Reading a minibinder interface on a Leptospiraceae cupin

A tyrosine sat on a loop just ahead of a short, histidine-rich strand, offering both an aromatic ring and backbone groups for hydrogen bonding. It belonged to the target, a Cupin 2 conserved barrel domain protein from Leptospiraceae, and the design was a 79-residue minibinder. All structures and binding effects here were computed and would need confirming by experiment.

Target sequence: MAAQYYDIQDSRRIFGSEVELMKFLKSLLIKDYKIYEMQNEKGTIVPYHAHAHTETILVLEGVMRLIIEEDIVDIYPGQMVTIQPFAVHMAAFPQESGARFYLLYSERGKQKLFPQQD

Starting binder: MSDEDYTVELLSVEREDKEDATVYTQVYRTSEGREVSAIVIVEGELISLYLESTESPPAIRRHMRANFPQVVEAILAAR

Backbone model:
Amino acid sequence: MAAQYYDIQDSRRIFGSEVELMKFLKSLLIKDYKIYEMQNEKGTIVPYHAHAHTETILVLEGVMRLIIEEDIVDIYPGQMVTIQPFAVHMAAFPQESGARFYLLYSERGKQKLFPQQD
Amino acid sequence: MSDEDYTVELLSVEREDKEDATVYTQVYRTSEGREVSAIVIVEGELISLYLESTESPPAIRRHMRANFPQVVEAILAAR
């Protein structure tokens, strides 16, 4: 699903295996991308904010609920959301397990990190 | 009140230089008479803006998005 301020992709359709995904993530580290693994509990709220860079979030476990501009979207395990610079968004974690996810960004990066599916 | 009639006025900007970051605290007054803070954090090339509350009105969020690129340009130009 794509909108003006974000794009949602399924990592399992982009990469043929977890091994290929991990190879790609390692290649980003060599290119000065930042990758942070995060775990947020149910009820955690990330208040409204925006970045001057593109941000990609890959959900590994649980569900992340985002309000991005005027859209409400849920990101499920295996899905990635890429949020454009300056897009105002907040995050919530409605499931009992919270969510575990990667944050991926580059200080120079205003580019989409992953190739467009199809 | 429609978003087109809702206005915000920048009241103040405070700058604080920390070891690895510069923090700007912006205070706005809304047309409803309340004050809202926005925090701009600069960490090297990373620039982010945060609102103090998760219940910020849409008009404040819209102003933040519209104004944030100009804030970024001003910060970069001052370097």

The binder's fourth strand and the following loop paired with target Tyr48 through Ala52, while its helix lay against target Tyr5, Glu69, Glu70, Phe86 and Val88. Each step was compared with the parent, the best design up to that point. All replacements were in the binder.

The first step, Ser37Arg, changed a third-strand serine that had no steady contact with the target. The modelled interface was essentially unchanged, and the parent was kept. The arginine found no partner either, which probably explains the indifference.

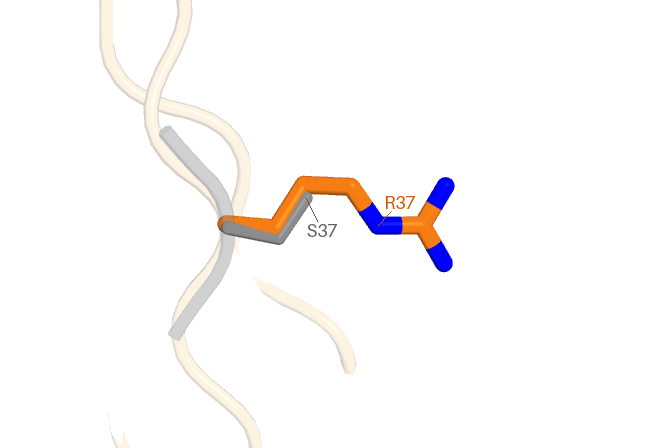
Ser37Arg, with the old side chain gray and the new one orange; target residues, blue in these close-ups, are too distant to appear. In every panel, a dashed line is a polar contact in that particular model; the discussion ignores those that don't recur across predictions.

Glu45Tyr, Leu46Ser and Leu51Phe came next. Glu45 had rested against target Glu107, Leu46 against His53, Tyr105 and Glu107, and Leu51 against Tyr48, to which it also hydrogen-bonded backbone to backbone. The modelled interface deteriorated sharply, leaving no reliable placement of the binder. Losing Leu46's nonpolar bulk may have hurt, but the three effects could not be separated.

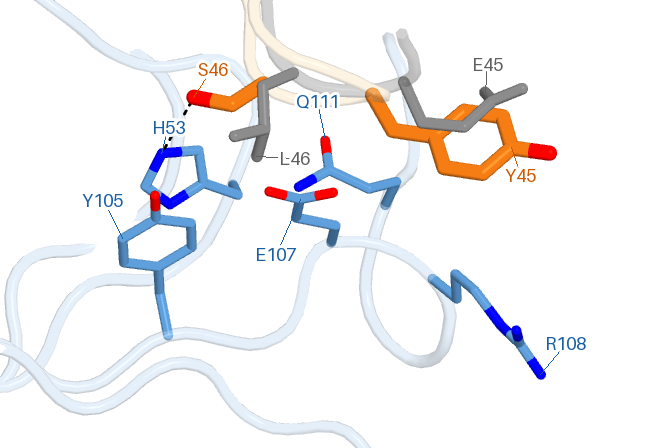
Glu45Tyr and Leu46Ser near target His53, Tyr105 and Glu107.

Leu51Ile altered only the loop residue that lay against target Tyr48 and bonded to its backbone. This brought a large deterioration of the modelled interface, and the binder's position became uncertain. Isoleucine branches closer to the main chain than leucine, which may have suited this loop poorly.

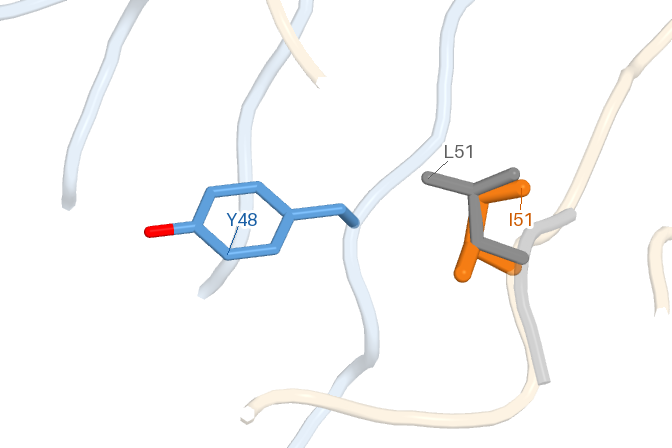
Leu51Ile beside target Tyr48.

Tyr50Glu replaced the strand residue whose ring lay on target His49. The modelled interface deteriorated badly, with no dependable arrangement of the two chains. A carboxylate probably could not stand in for a broad aromatic surface, and glutamate also favors strands less than tyrosine does.

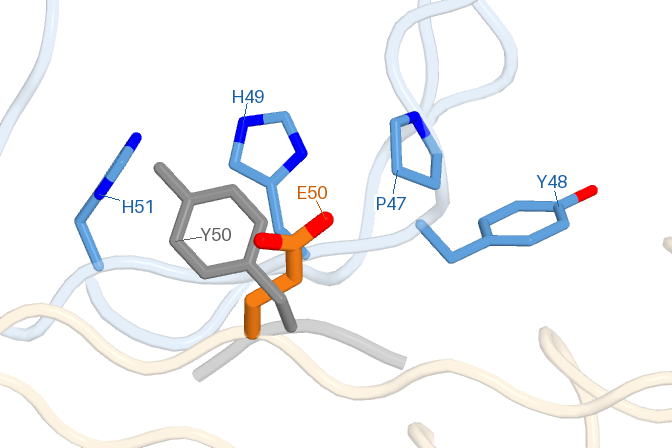
Tyr50Glu, overlaid on the parent's pose, near target His49 and His51.

The next step combined Ser2Pro, Ile41Val and Ser48Asp. Only Ser48 had held a steady contact, a hydrogen bond to target His51. The modelled interface improved, and this design became the parent. Asp48 kept the bond, while Pro2 and Val41 remained without partners. A carboxylate is a good acceptor for a histidine's ring NH, although the gain could not be assigned to Asp48 alone.

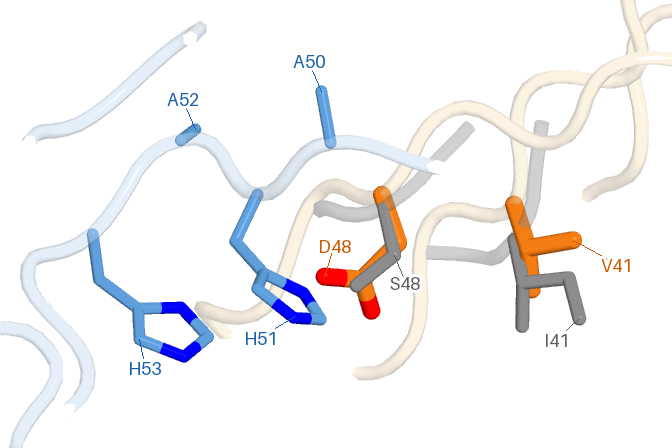
Ser48Asp and Ile41Val, with target His51 and His53.

Ile47Lys changed a residue whose backbone was hydrogen-bonded to target Ala52. In the model the interface deteriorated severely and no convincing complex emerged. Lysine has the same backbone groups, so the contact itself does not explain this; isoleucine's hydrophobic, branched side chain may have held the strand in shape.

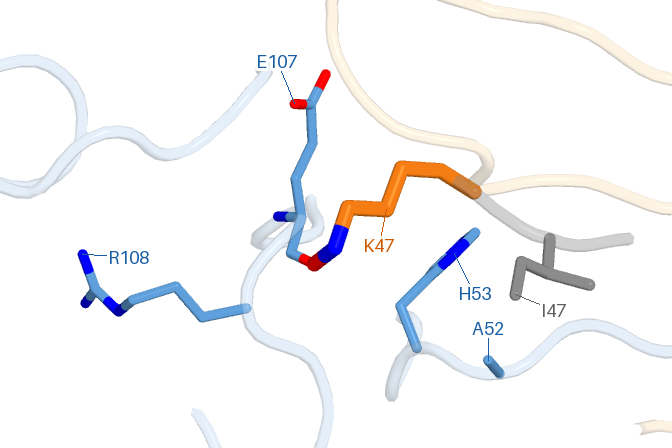
Ile47Lys near target Ala52 and His53.

Pro69Glu replaced a helix proline that touched target Phe86. The modelled interface improved, and the replacement was carried forward. The new glutamate still touched Phe86. Relative to the parent, binder Leu49 gained contact with target Ala50 and binder Val72 with Ala52 and Phe86, while binder Arg65 stopped resting against target Glu69 but kept their salt bridge. Restoring the backbone NH that proline lacks may have let the helix settle more closely.

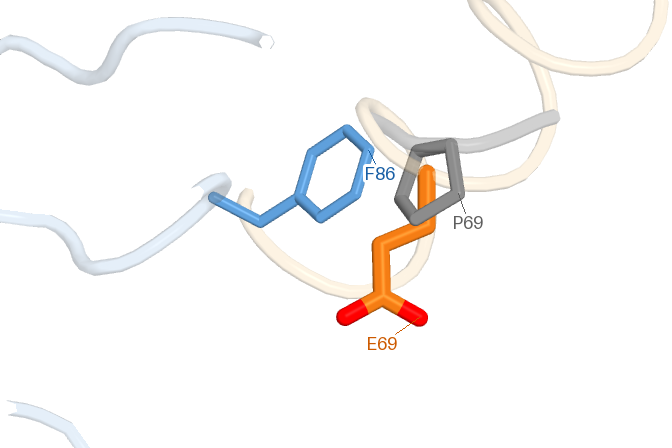
Pro69Glu beside target Phe86.

Arg62Tyr exchanged the helix arginine that formed a salt bridge with target Glu70. The modelled interface deteriorated greatly. The binder adopted a different pose, with Tyr62 against target His49, Leu103 and Tyr105 and hydrogen-bonded to target Glu55. These new contacts did not compensate, suggesting that the charge pair had helped orient the helix.

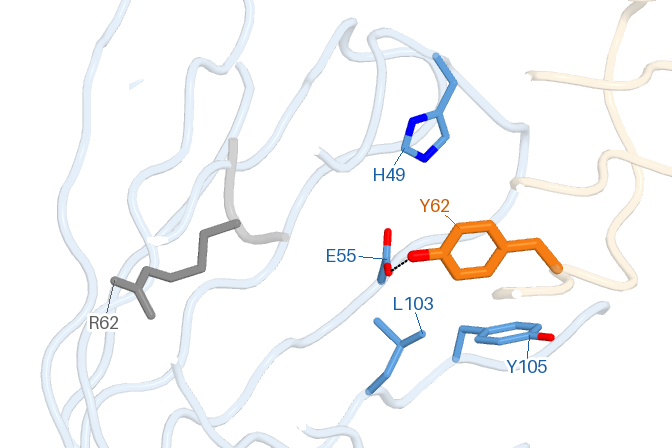
Arg62Tyr, with the parent binder superposed, near target His49, Glu55, Leu103 and Tyr105.

Ile47Val, Ser53Phe and Val72Met were then made together. Ile47 and Ser53 had backbone hydrogen bonds to target Ala52 and Tyr48 respectively, and Val72 touched Ala52 and Phe86. A steep deterioration of the modelled interface followed, without a trustworthy pose. Phenylalanine or methionine may have crowded its neighbors, but no replacement was isolated.

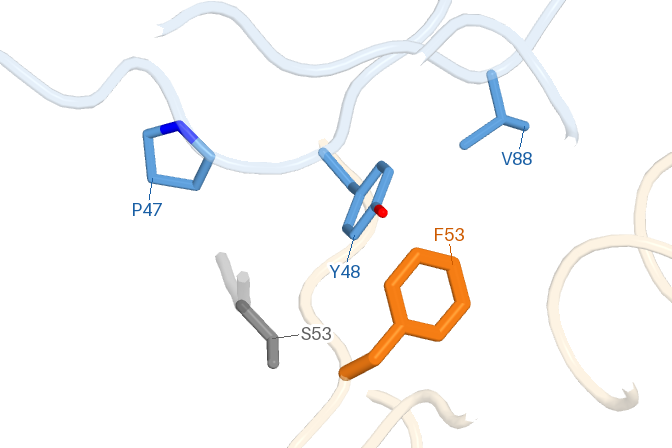
Ser53Phe, overlaid on the parent's pose, near target Pro47, Tyr48 and Val88.

Arg65Ile, Phe68Ser and Glu69Ile all changed helix residues touching target Phe86. Arg65 also hydrogen-bonded to target Tyr5 and paired with target Glu69, while Phe68 covered Ala50 and His51. The modelled interface deteriorated heavily, and the binder had no settled position. Removing a charge pair and an aromatic ring at once offered more than one plausible cause.

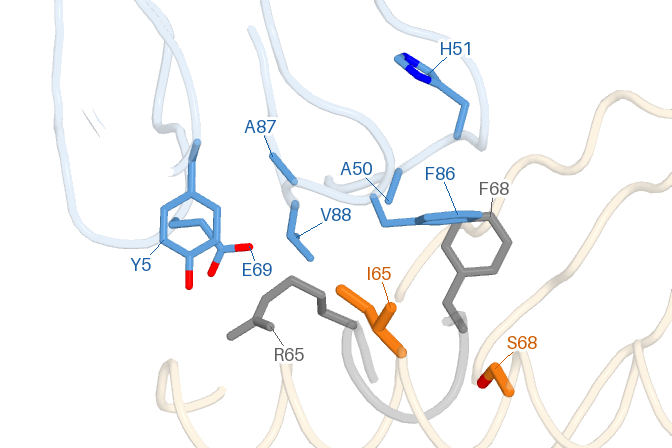
Arg65Ile and Phe68Ser near target Tyr5, Ala50, Glu69 and Phe86.

Asp48Tyr, Phe68Tyr and Glu69Tyr followed. Asp48 had bonded to target His51, Phe68 had lain over Ala50, His51 and Phe86, and binder Glu69 had touched Phe86. Here the modelled interface deteriorated markedly, with no credible docking. The added bulk may not have fitted, or the hydroxyl at position 68 may have lacked a partner.

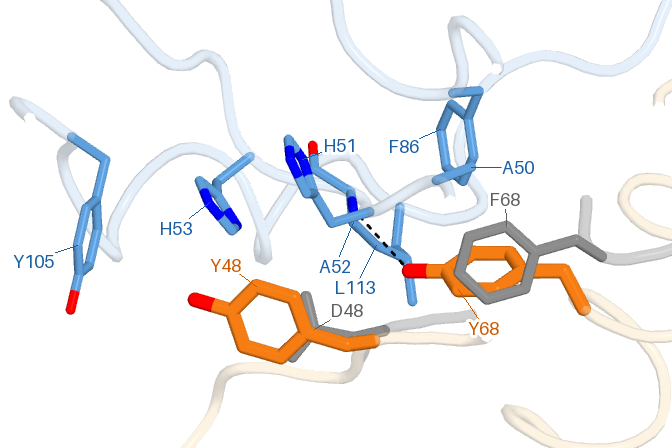
Phe68Tyr and Asp48Tyr near target Ala50, His51 and Phe86.

Another step joined Ser53Asp, Arg61Phe and Arg65Leu. Ser53 had bonded to the backbone of target Tyr48. Arg61 had lain against Tyr48 and Val88, hydrogen-bonding to Tyr48 and the backbone of target Glu69, and Arg65 had engaged target Tyr5, Glu69 and Phe86. The modelled interface deteriorated sharply and the placement became unreliable. Nonpolar side chains cannot supply arginine's hydrogen bonds or charge, a likely cause, though Asp53 may have contributed.

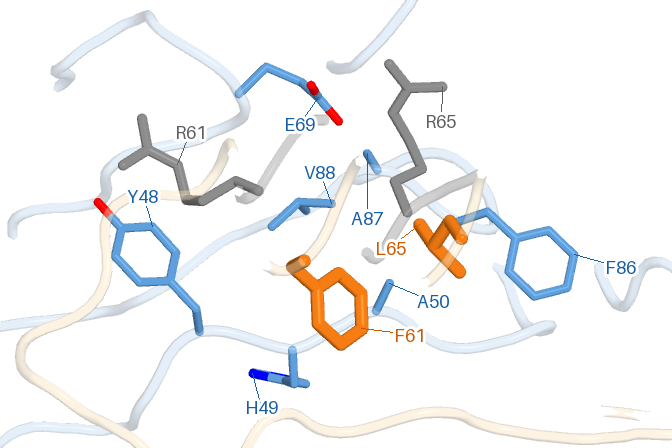
Arg61Phe and Arg65Leu near target Tyr48, Glu69, Phe86 and Val88.

Arg61Tyr, Arg65Tyr and Glu69Tyr changed the same arginines, which spanned target Tyr5, Tyr48 and Glu69, along with the binder glutamate touching Phe86. The deterioration of the modelled interface was large, and no clear pose was found. Tyrosine can donate a hydrogen bond, but its rigid, neutral ring probably served poorly beside the target's acidic loop; the third tyrosine was also a possible cause.

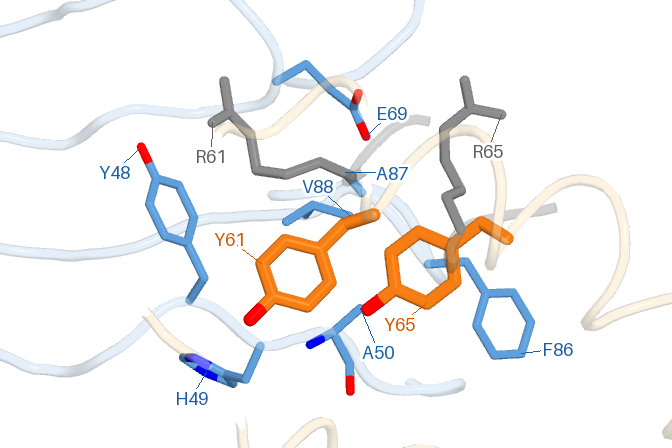
Arg65Tyr and Arg61Tyr near target Tyr48, Glu69 and Phe86.

Val72Ile added one methylene to the helix residue touching target Ala52 and Phe86. The modelled interface deteriorated drastically, and the binder could not be placed with confidence. A tight space would fit both this result and the earlier combination containing Met72, although no clash was demonstrated.

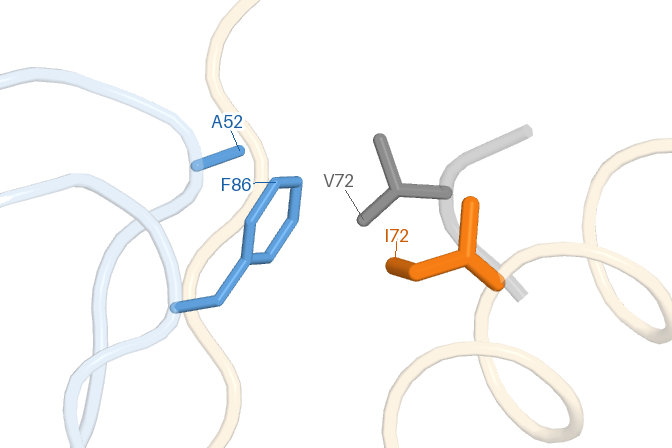
Val72Ile, overlaid on the parent's pose, beside target Ala52 and Phe86.

Glu45Ala, Glu52Gln and Glu55Trp replaced loop glutamates with only glancing contacts: Glu45 with target Glu107, Arg108 and Gln111, Glu52 with Pro47 and Tyr48, and Glu55 with Tyr48. The modelled interface deteriorated, so the parent stayed. Ala45 lay against Glu107, Gln52 had no steady partner, and Trp55 only grazed Tyr48. Losing negative charge near Arg108 may have mattered, but these contacts explained little.

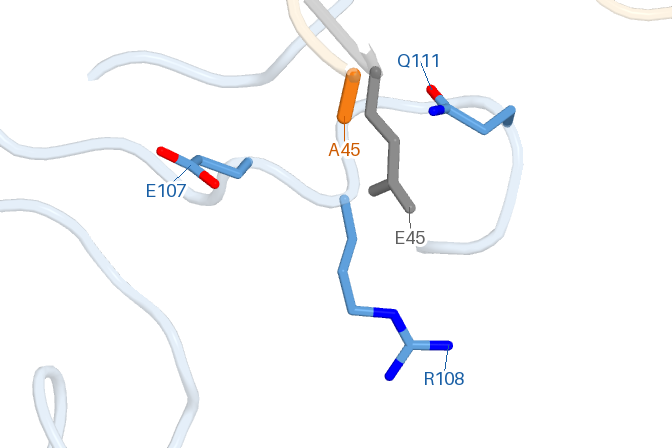
Glu45Ala near target Glu107, Arg108 and Gln111.

Leu49Val shortened a strand residue that both touched target Ala50 and bonded to its backbone. The modelled interface deteriorated severely, leaving the complex poorly defined. Valine generally suits strands, so the likelier problem was losing leucine's reach toward Ala50 or the binder's own core.

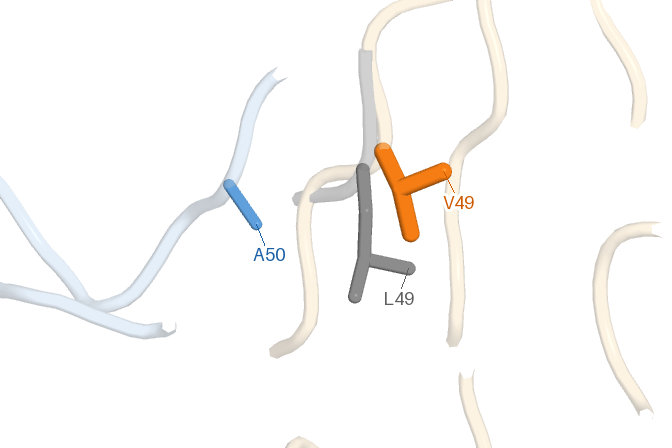
Leu49Val, overlaid on the parent's pose, beside target Ala50.

Leu11Val, Ser37Arg and Leu76Glu changed residues in the first strand, third strand and helix, none steadily touching the target. The modelled interface improved, and all three entered the new parent. Val11 and Arg37 still had no partners, while Glu76 just brushed target Lys110. A weak charge attraction was possible, but so slight a contact hardly explained the gain. Ser37Arg alone had been neutral in the starting design.

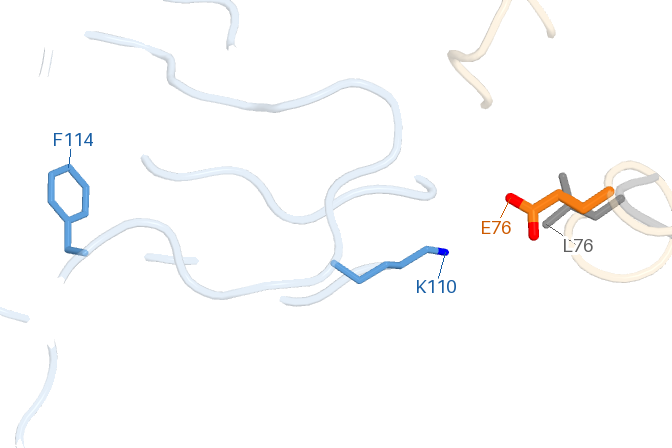
Leu76Glu near target Lys110 and Phe114.

Leu51Ile was then tried in this parent, where Leu51 still lay against target Tyr48 and bonded to its backbone. The modelled interface deteriorated, though less than with the earlier attempt, and leucine was retained. Ile51 preserved these interactions, but binder Ser53 lost its backbone bond to Tyr48 and binder Thr54 lost contact with target Met90. The altered branching probably shifted the loop downstream.

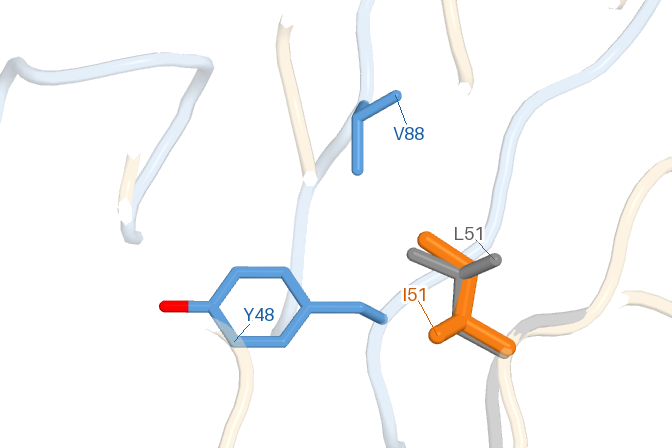
Leu51Ile beside target Tyr48 and Val88.

The best design overall therefore carried Ser2Pro, Leu11Val, Ser37Arg, Ile41Val, Ser48Asp, Pro69Glu and Leu76Glu. Its modelled interface was confidently predicted and greatly improved over the start.

Final binder: MPDEDYTVELVSVEREDKEDATVYTQVYRTSEGREVRAIVVVEGELIDLYLESTESPPAIRRHMRANFEQVVEAIEAAR

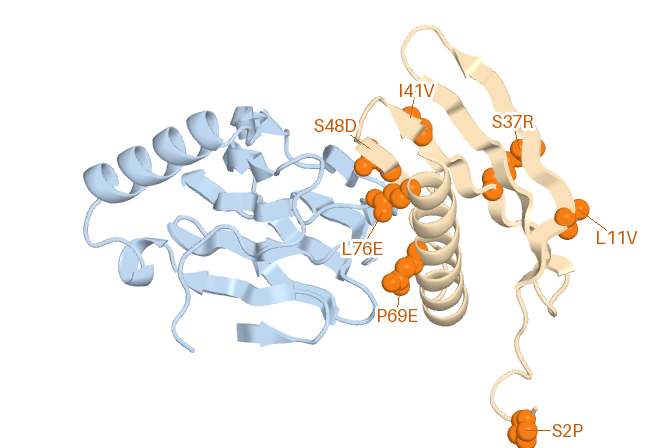
The final complex, with the target pale blue, the binder pale orange and side chains that differ from the start as orange spheres.

For this target, the predictions favored backbone pairing from binder positions 47, 49, 51 and 53 to target Ala52, Ala50 and Tyr48. The side chains along that stretch mattered too: isoleucine at 47, leucines at 49 and 51, and an aromatic ring at 50 against target His49. A small acceptor at 48 suited His51. At the strand's entrance, the final model placed Leu46 against target Tyr105 and Glu45 in a salt bridge with Arg108.

On the helix, the predictions favored arginine at 62 for target Glu70, and glutamate over proline at 69 with a compact valine at 72 beside Phe86. Arg61 and Arg65, facing target Tyr48, Tyr5 and Glu69, and Phe68, covering Ala50 and Phe86, also looked worth keeping, although they were changed only in combinations. The models argued against trading the arginines for uncharged residues, putting charge at 47 or 50, branching close to the backbone at 49 or 51, and adding bulk at 72.